# Designing a nanobody against a putative zinc ribbon protein

A proline flanked by two methionines marks a largely nonpolar strand of our target, a bacterial putative zinc ribbon domain-containing protein. Nearby loops and helices complete the site.

Target sequence: MGTKFCQSCGMPMIASEQFGKNENGSINEDYCSYCFQNGNFTQDYTMEEMIEHCAQFTDEFNKGNNTNYTKKEAIEEMKKFFPLLKRWQQQV

Starting nanobody: QWQLVESGGGLVQAGGSLRLSCTASGFTISSGLTGWYRQTAGNEREWVAFIDIFGKTYYADSVKGRFTISRDNAKNTVYLQMNSLKPEDTAVYYCATYRWGLFRRSEEYSYWGQGTPVTVSS

Here is the predicted structure of the unmutated complex.
């Protein structure tokens, strides 16, 4: 299988310590350590709040990809992408 | 046009040190998860050390305490300092970077170097 990515924020995960931990200390294969610790999300963001948080990194994304997204354009694309991530599919 | 170029490999005696370099061109190395794999003949590549976009470092158990990964953003370069080398560290070392897919679902972007051989002799 290929590289796993965080089902909350899209971060690529390779190293075992990049993965979040369940309450019993086992690796959670769905979420990264920034988003998920001790069996819980580290913040209680809505999907929209997480998108806004990640939008702060649009300039870094552009430099890494040789692209020219504005923050507004990046937010619009994340609104299409994030609903496909497991964390955000379970909002009731 | 996007490339990773490794250097610094070679032959070294057990107990010695080498520093590997991985320089990116065409993209900014700090915008992704970047690090090192190694591969011995007939085996799958295994991850060794990675540094993420926030600067946090991660090490395989077999190299913890002996290897140090670092990043110099001004030179667009990631380094692997390998100390206390053992014959079992003999491998081809590959630099790889994985881009953070903030808003693209359909394509995994990874870039790989050509590899730099390291031989540790007794």
């Amino acid at each position: 299988m290929g590289t796993k990515f965080c089902q909350s924020c899209g971060m690529p995960m390779i190293a075992s310590e990049q993965f979040g931990k369940n309450e019993n200390g086992s690796i959670n294969e769905d979420y990264c350590s920034y988003c998920f610790q001790n069996g819980n999300f580290t913040q209680d963001y809505t999907m929209e709040e997480m998108i806004e948080h990640c939008a702060q990194f649009t300039d870094e994304f552009n430099k890494g990809n040789n692209t020219n997204y504005t923050k507004k354009e990046a937010i619009e694309e994340m609104k299409k992408f994030f609903p496909l991530l497991k964390r955000w599919q379970q909002q009731v | 046009q996007w490339q990773l170029v490794e250097s610094g490999g070679g032959l070294v005696q057990a107990g010695g040190s080498l520093r590997l370099s991985c320089t990116a061109s065409g993209f900014t190395i700090s915008s992704g998860l970047t690090g090192w794999y190694r591969q011995t003949a007939g085996n799958e590549r295994e991850w060794v050390a990675f540094i993420d976009i926030f600067g946090k470092t991660y090490y395989a158990d077999s190299v913890k305490g002996r290897f140090t990964i670092s990043r110099d953003n001004a030179k667009n370069t990631v380094y692997l300092q390998m100390n206390s080398l053992k014959p079992e560290d003999t491998a081809v070392y590959y630099c790889a970077t994985y881009r953070w897919g903030l808003f693209r679902r359909s394509e995994e972007y990874s870039y790989w170097g050509q590899g730099t051989p390291v031989t540790v002799s007794s």

Structures and binding effects alike come from computational prediction, not measurement. Numbering is sequential along each chain.

Of the nanobody's three binding loops, CDR1 initially reaches target Pro12, Ile14 and Lys63, while CDR2 covers target Met11 and Tyr34. CDR3 runs from the strand to the helices carrying target Phe61 and Met78. Every replacement is in the binder, and each variant is built on and compared with the best design so far.

## Trp100 to Asp

When Trp100 becomes Asp, binding should weaken sharply. This CDR3 tryptophan covers target Gly10, Met11, Pro12, Cys54 and Phe57 and hydrogen-bonds to the Cys9 backbone. With aspartate the binder cannot be placed confidently, plausibly because burying a charge against this nonpolar surface is costly.

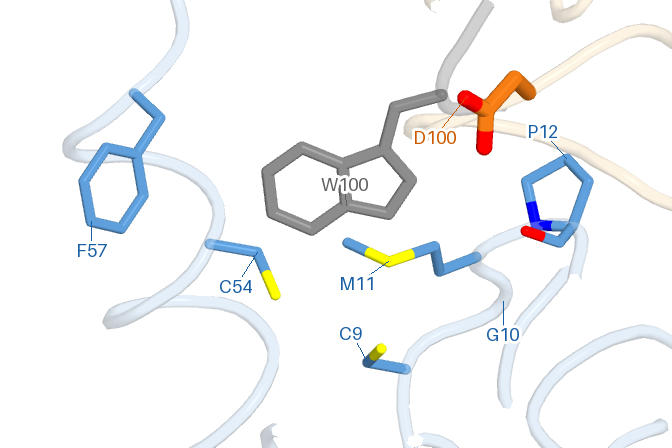
Trp100 to Asp, with the old side chain gray, the new one orange and target residues, including Met11, Pro12 and Phe57, blue. Each close-up shows one of several predicted models, with close polar atoms joined by dashes; a bond that most other predictions lack is treated as absent in the text.

## Tyr98 to His, Gly101 to Val

For Tyr98 to His with Gly101 to Val, predicted binding is higher, and both carry forward. His98 keeps target Pro12 and Ile14 and adds Thr3. Where glycine only grazes the target, Val101 rests against its Phe5, Gly10 and Phe81, with a backbone hydrogen bond to Gly10. Either CDR3 replacement could supply the gain.

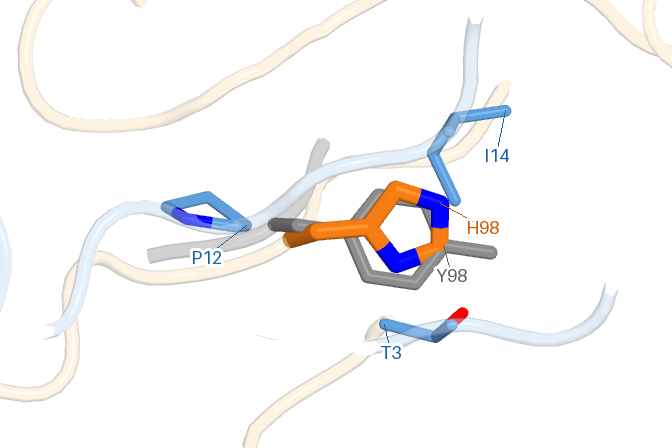
Tyr98 to His beside target Thr3, Pro12 and Ile14.

## Leu33 to Tyr, Arg99 to Ser, Val101 to Phe

With Leu33 to Tyr, Arg99 to Ser and Val101 to Phe, modelled binding suffers greatly. No reliable complex emerges. The rings may crowd spaces that Leu33 and Val101 already fill, near target Pro12 and Phe5 respectively, while serine may be too short to keep arginine's hydrogen bond to target Asn65.

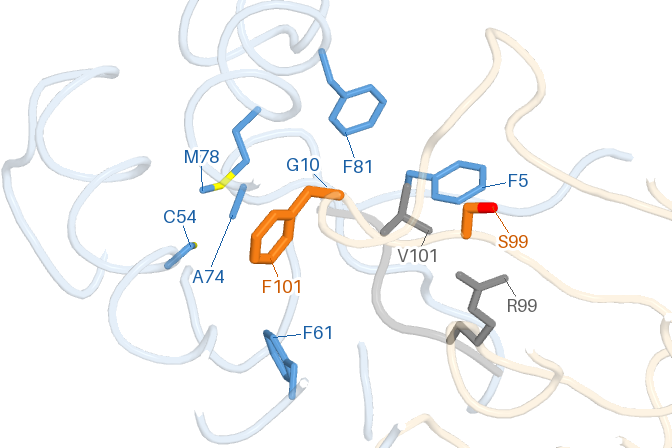
Val101 to Phe and Arg99 to Ser, with target Phe5, Phe61 and Phe81.

## Arg99 to Lys, Phe103 to Tyr

When Arg99 becomes Lys and Phe103 becomes Tyr, binding should strengthen, and both are kept. Lysine preserves the charge but loses the hydrogen bond to target Asn65. Tyr103 retains target Phe61, Tyr69 and Glu77 while leaving Ala74, Met78 and Phe81. Although binder Leu102 gains target Phe82, the contacts do not readily explain the improvement.

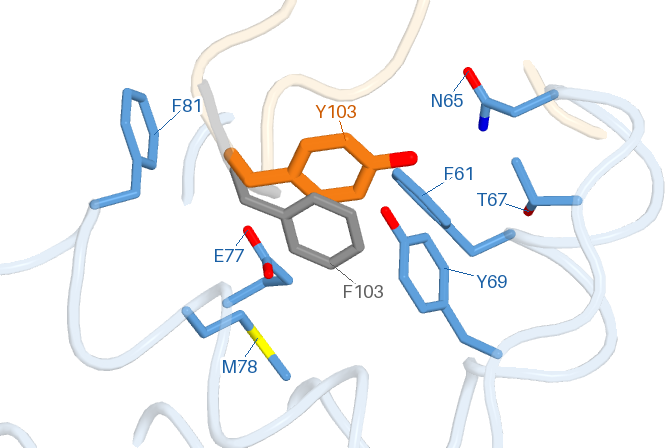
Phe103 to Tyr among target Phe61, Tyr69 and Glu77.

## Thr28 to Gln

For Thr28 to Gln, predicted binding is about steady, and threonine stays. Both CDR1 residues lean on target Lys63 and form a hydrogen bond between backbones, which may explain the tolerance. Binder Ser31 loses its hydrogen bond to target Gly64 at no evident cost.

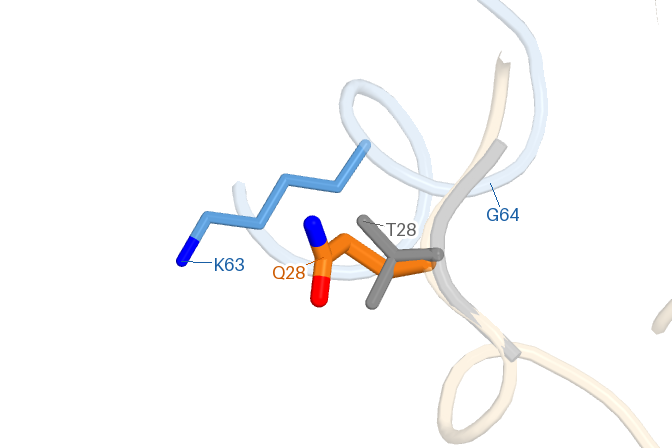
Thr28 to Gln beside target Lys63 and Gly64.

## Thr28 to Asn, Leu33 to Ile, Tyr109 to Val

With Thr28 to Asn, Leu33 to Ile and Tyr109 to Val, computed binding suffers. Asn28 loses the backbone bond to target Lys63, and Ile33, branching closer to its backbone, misses target Gln18. Position 109 in CDR3 makes no lasting contact either way, though an indirect effect is possible.

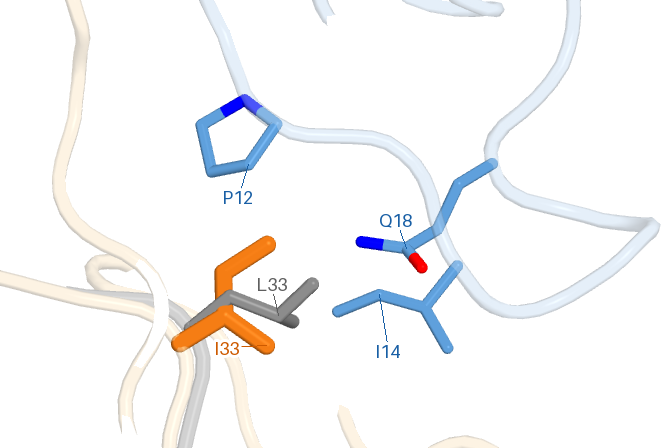
Leu33 to Ile near target Pro12, Ile14 and Gln18.

## Trp100 to Val

When Trp100 becomes Val, binding should strengthen, and valine carries forward. It gives up target Cys54, Phe57 and the Cys9 hydrogen bond, but keeps Gly10, Met11 and Pro12 and adds Phe61. Recalling aspartate, we can infer that nonpolar fit matters more here than size.

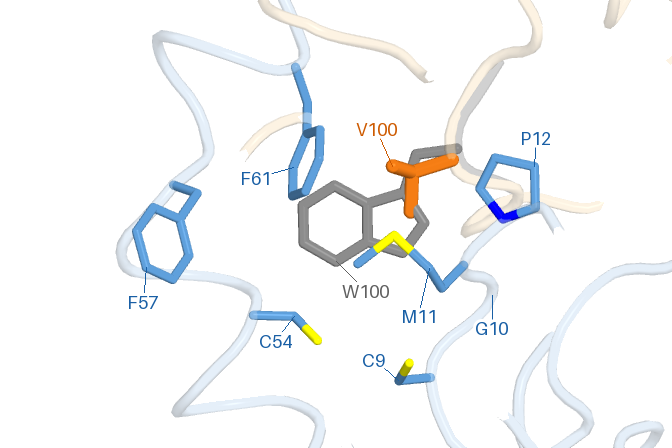
Trp100 to Val with target Met11, Pro12, Phe57 and Phe61.

## Phe54 to Trp

For Phe54 to Trp, predicted binding is much lower. This CDR2 phenylalanine touches target Met11 and Tyr34, whereas tryptophan keeps only Met11. The larger ring probably cannot settle against both.

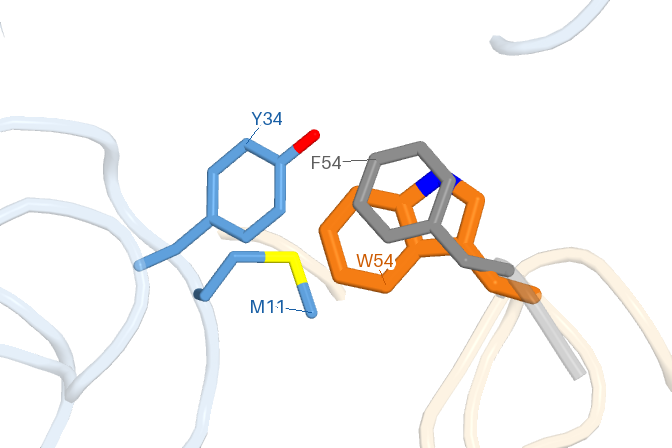
Phe54 to Trp beside target Met11 and Tyr34.

## Tyr58 to Gln, His98 to Tyr

With Tyr58 to Gln and His98 to Tyr, modelled binding suffers badly. The binder's placement becomes uncertain. Glutamine removes a CDR2 ring lying on target Ala15, Glu17 and Gln18, and tyrosine replaces a histidine now hydrogen-bonded to target Thr3. The starting design accommodates Tyr98, which casts suspicion on Gln58 without isolating it.

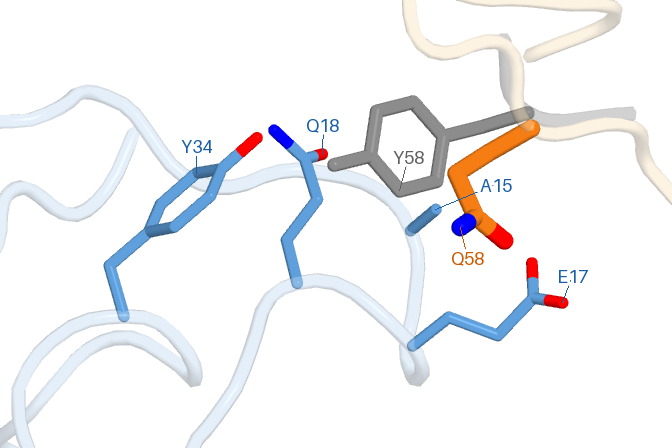
Tyr58 to Gln, overlaid on the earlier design's pose, near target Ala15, Glu17 and Gln18.

## Lys99 to Tyr, Tyr103 to Trp

When Lys99 becomes Tyr and Tyr103 becomes Trp, binding should weaken greatly. Beforehand, Lys99 only brushes the target, while Tyr103 lies against target Tyr69, Ala74, Glu77 and Met78. Added bulk may disturb CDR3, but there is no dependable structure to show it.

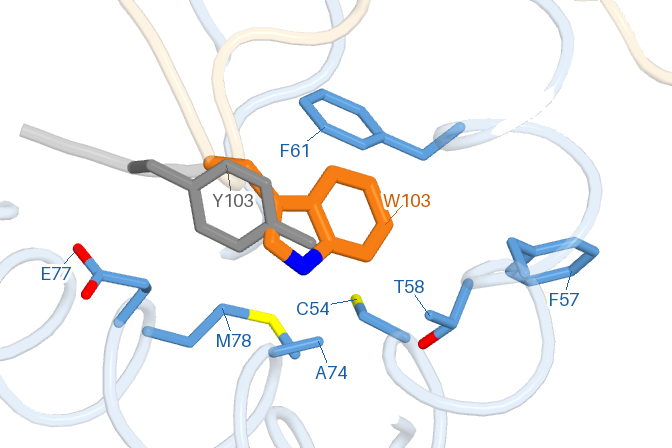
Tyr103 to Trp with target Phe61, Glu77 and Met78.

## Thr28 to Asp, Lys99 to Thr

For Thr28 to Asp with Lys99 to Thr, expected binding is far lower. The contacts explain little: position 28 still meets target Lys63, and position 99 still skims target Asn65. Both replacements make the binder more negative, perhaps a liability at a site containing target Glu60 and Glu77.

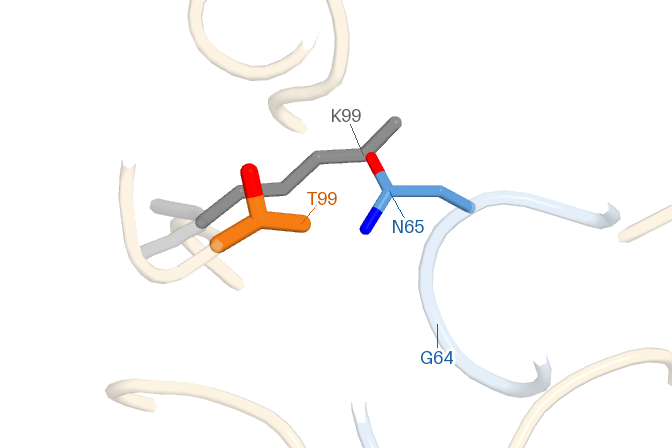
Lys99 to Thr near target Gly64 and Asn65.

## Phe54 to Leu, Tyr103 to Arg

With Phe54 to Leu and Tyr103 to Arg, predicted binding suffers. Leu54 trades target Met11 for Phe57. Arg103 meets target Phe61 and hydrogen-bonds to Tyr69 but abandons Ala74, Glu77 and Met78, while binder Val100 loses target Phe61. The new contacts apparently cannot make up for the aromatic packing.

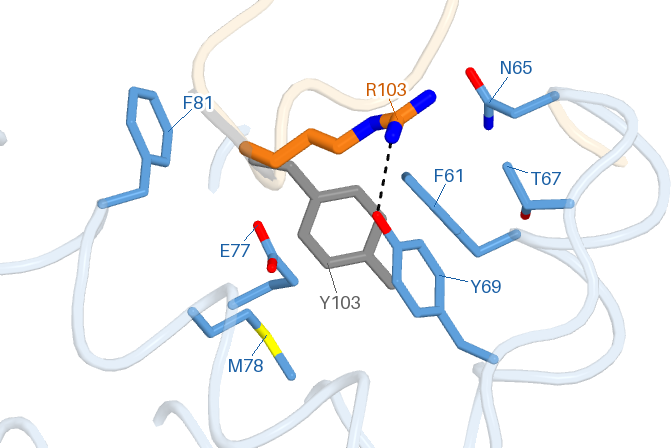
Tyr103 to Arg among target Phe61, Tyr69 and Met78.

## Asp52 to Val, His98 to Trp

When Asp52 becomes Val and His98 becomes Trp, binding should weaken severely. No convincing arrangement is found. Valine's side chain cannot reproduce the hydrogen bond from CDR2's Asp52 to target Tyr34, and tryptophan may be too large for histidine's place beside target Thr3.

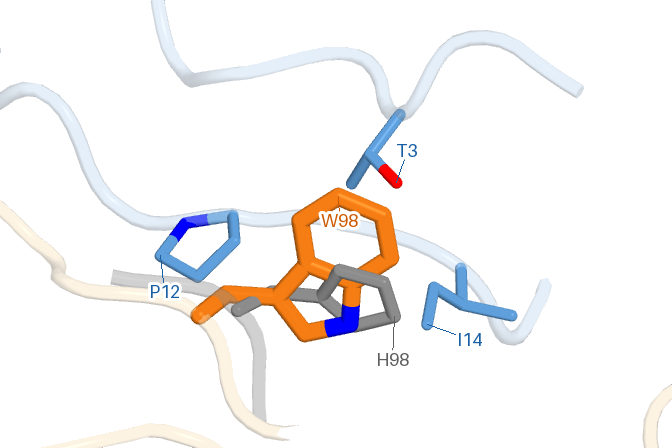
His98 to Trp, overlaid on the earlier design's pose, beside target Thr3, Pro12 and Ile14.

## Gly26 to Ser, Ser31 to Thr, Leu102 to Ile

For Gly26 to Ser, Ser31 to Thr and Leu102 to Ile, computed binding is higher, and all three are kept. In CDR1, Ser26 remains marginal, while Thr31, with its extra methyl group, sits more firmly on target Glu60 and Gly64. Ile102 drops target Cys54 but holds Phe61, Met78 and Phe82. Their separate contributions are unknown.

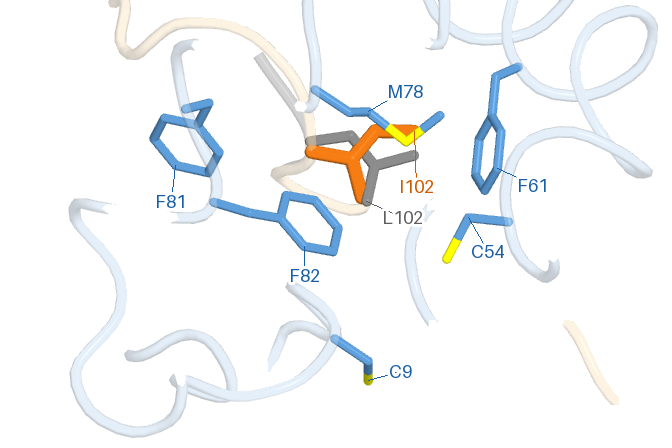
Leu102 to Ile among target Phe61, Met78 and Phe82.

## Leu33 to Ile, Val100 to Trp

With Leu33 to Ile and Val100 to Trp, modelled binding suffers heavily. Ile33 exchanges target Gln18 for Met11. Trp100 recovers its former contacts but lacks valine's with target Phe61, and binder Thr28 loses its backbone bond to target Lys63. The pair may shift how the loops sit.

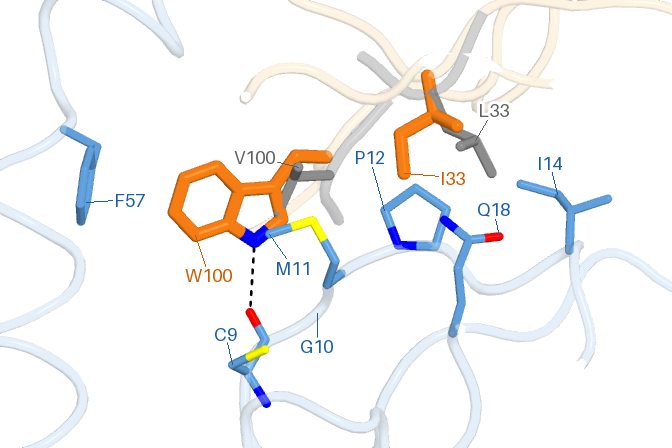
Val100 to Trp and Leu33 to Ile around target Met11, Pro12 and Gln18.

## Ser26 to Arg, Thr31 to Val, Lys99 to Asn

When Ser26 becomes Arg, Thr31 becomes Val and Lys99 becomes Asn, binding should weaken sharply. Arg26 finds no stable partner, Val31 keeps target Glu60 and Gly64, and Asn99 hydrogen-bonds to target Asn65. Losing lysine's charge, or binder Thr28's backbone bond to target Lys63, may outweigh that new bond.

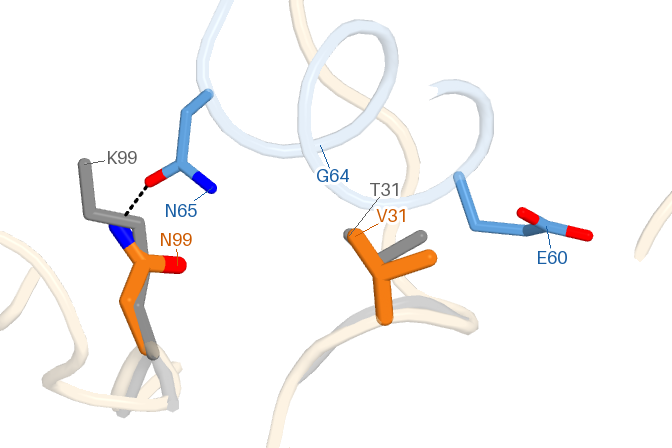
Lys99 to Asn and Thr31 to Val near target Glu60, Gly64 and Asn65.

## Val100 to Trp, Ile102 to Leu, Tyr103 to Phe

For Val100 to Trp, Ile102 to Leu and Tyr103 to Phe, predicted binding is lower. All three restore starting residues. Trp100 and Leu102 both reach target Cys54 but lose Phe61 and Phe82 respectively, while Phe103 adds target Phe61. Broader contact seemingly need not mean better fit.

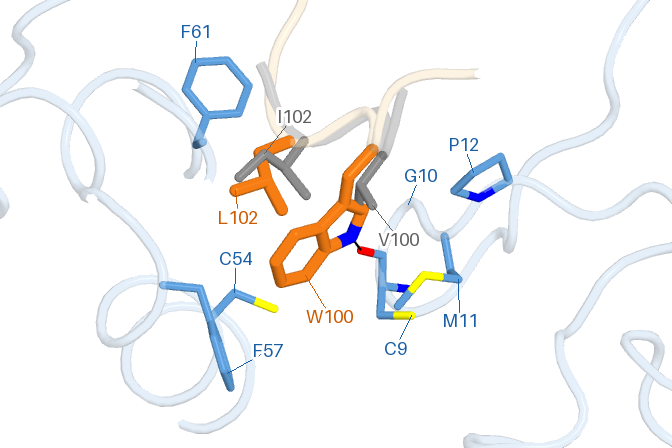
Val100 to Trp and Ile102 to Leu with target Pro12, Cys54 and Phe61.

## Thr28 to Ile, Asp52 to Tyr, Ile53 to Leu

With Thr28 to Ile, Asp52 to Tyr and Ile53 to Leu, expected binding suffers greatly. The original residues engage target Lys63, Tyr34 and Met11 respectively. A bulky ring in place of the hydrogen-bonding aspartate is a plausible cause, but the complex is too uncertain to tell.

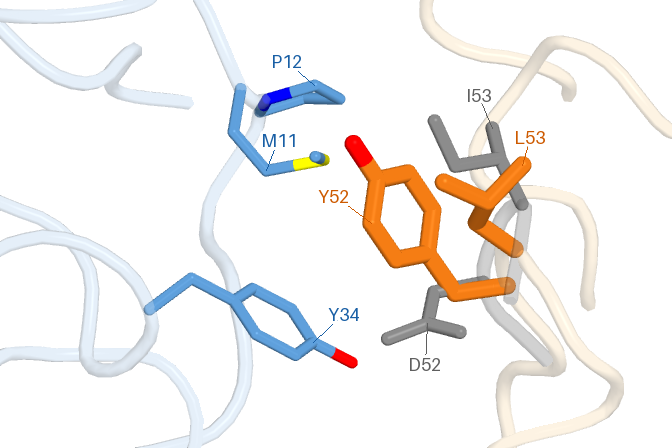
Asp52 to Tyr and Ile53 to Leu, overlaid on the earlier design's pose, near target Met11 and Tyr34.

## What this target wants from a binder

The best design overall carries Ser26, Thr31, His98, Lys99, Val100, Val101, Ile102 and Tyr103, and is predicted to bind far better than the start, with a confidently modelled interface.

Final nanobody: QWQLVESGGGLVQAGGSLRLSCTASSFTISTGLTGWYRQTAGNEREWVAFIDIFGKTYYADSVKGRFTISRDNAKNTVYLQMNSLKPEDTAVYYCATHKVVIYRRSEEYSYWGQGTPVTVSS

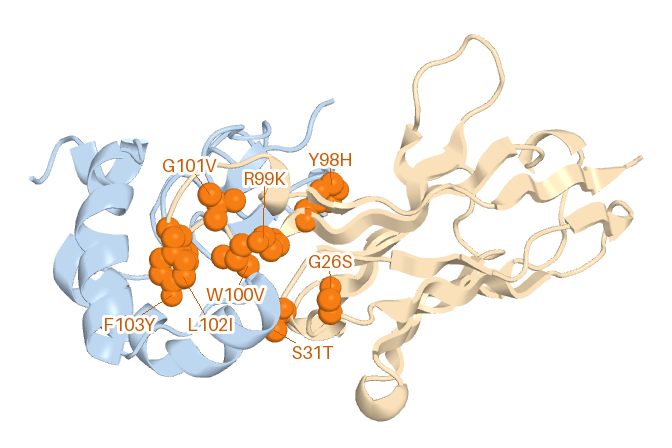
The final complex, with the target pale blue, the binder pale orange and side chains that differ from the start as orange spheres.

The predictions favor compact, branched, nonpolar residues at binder positions 100 to 102, covering the target's strand around Pro12 and its Phe61, Met78, Phe81 and Phe82. His98, a positive Lys99 and an aromatic Tyr103 flank them, although Val100 is the only gain demonstrated alone.

Elsewhere, they favor keeping binder Asp52 hydrogen-bonded to target Tyr34, Phe54 against target Met11 and Tyr34, and Leu33 and Tyr58 near target Gln18. Small polar threonines at 28 and 31 suit the target helix around Lys63 and Gly64.

They argue most directly against aspartate at 100 and tryptophan at 54, and prefer valine to tryptophan at 100. More tentatively, since these changes come in combinations, they discourage enlarging the side chains at 33, 52, 98, 101 and 103, or removing the positive charge at 99.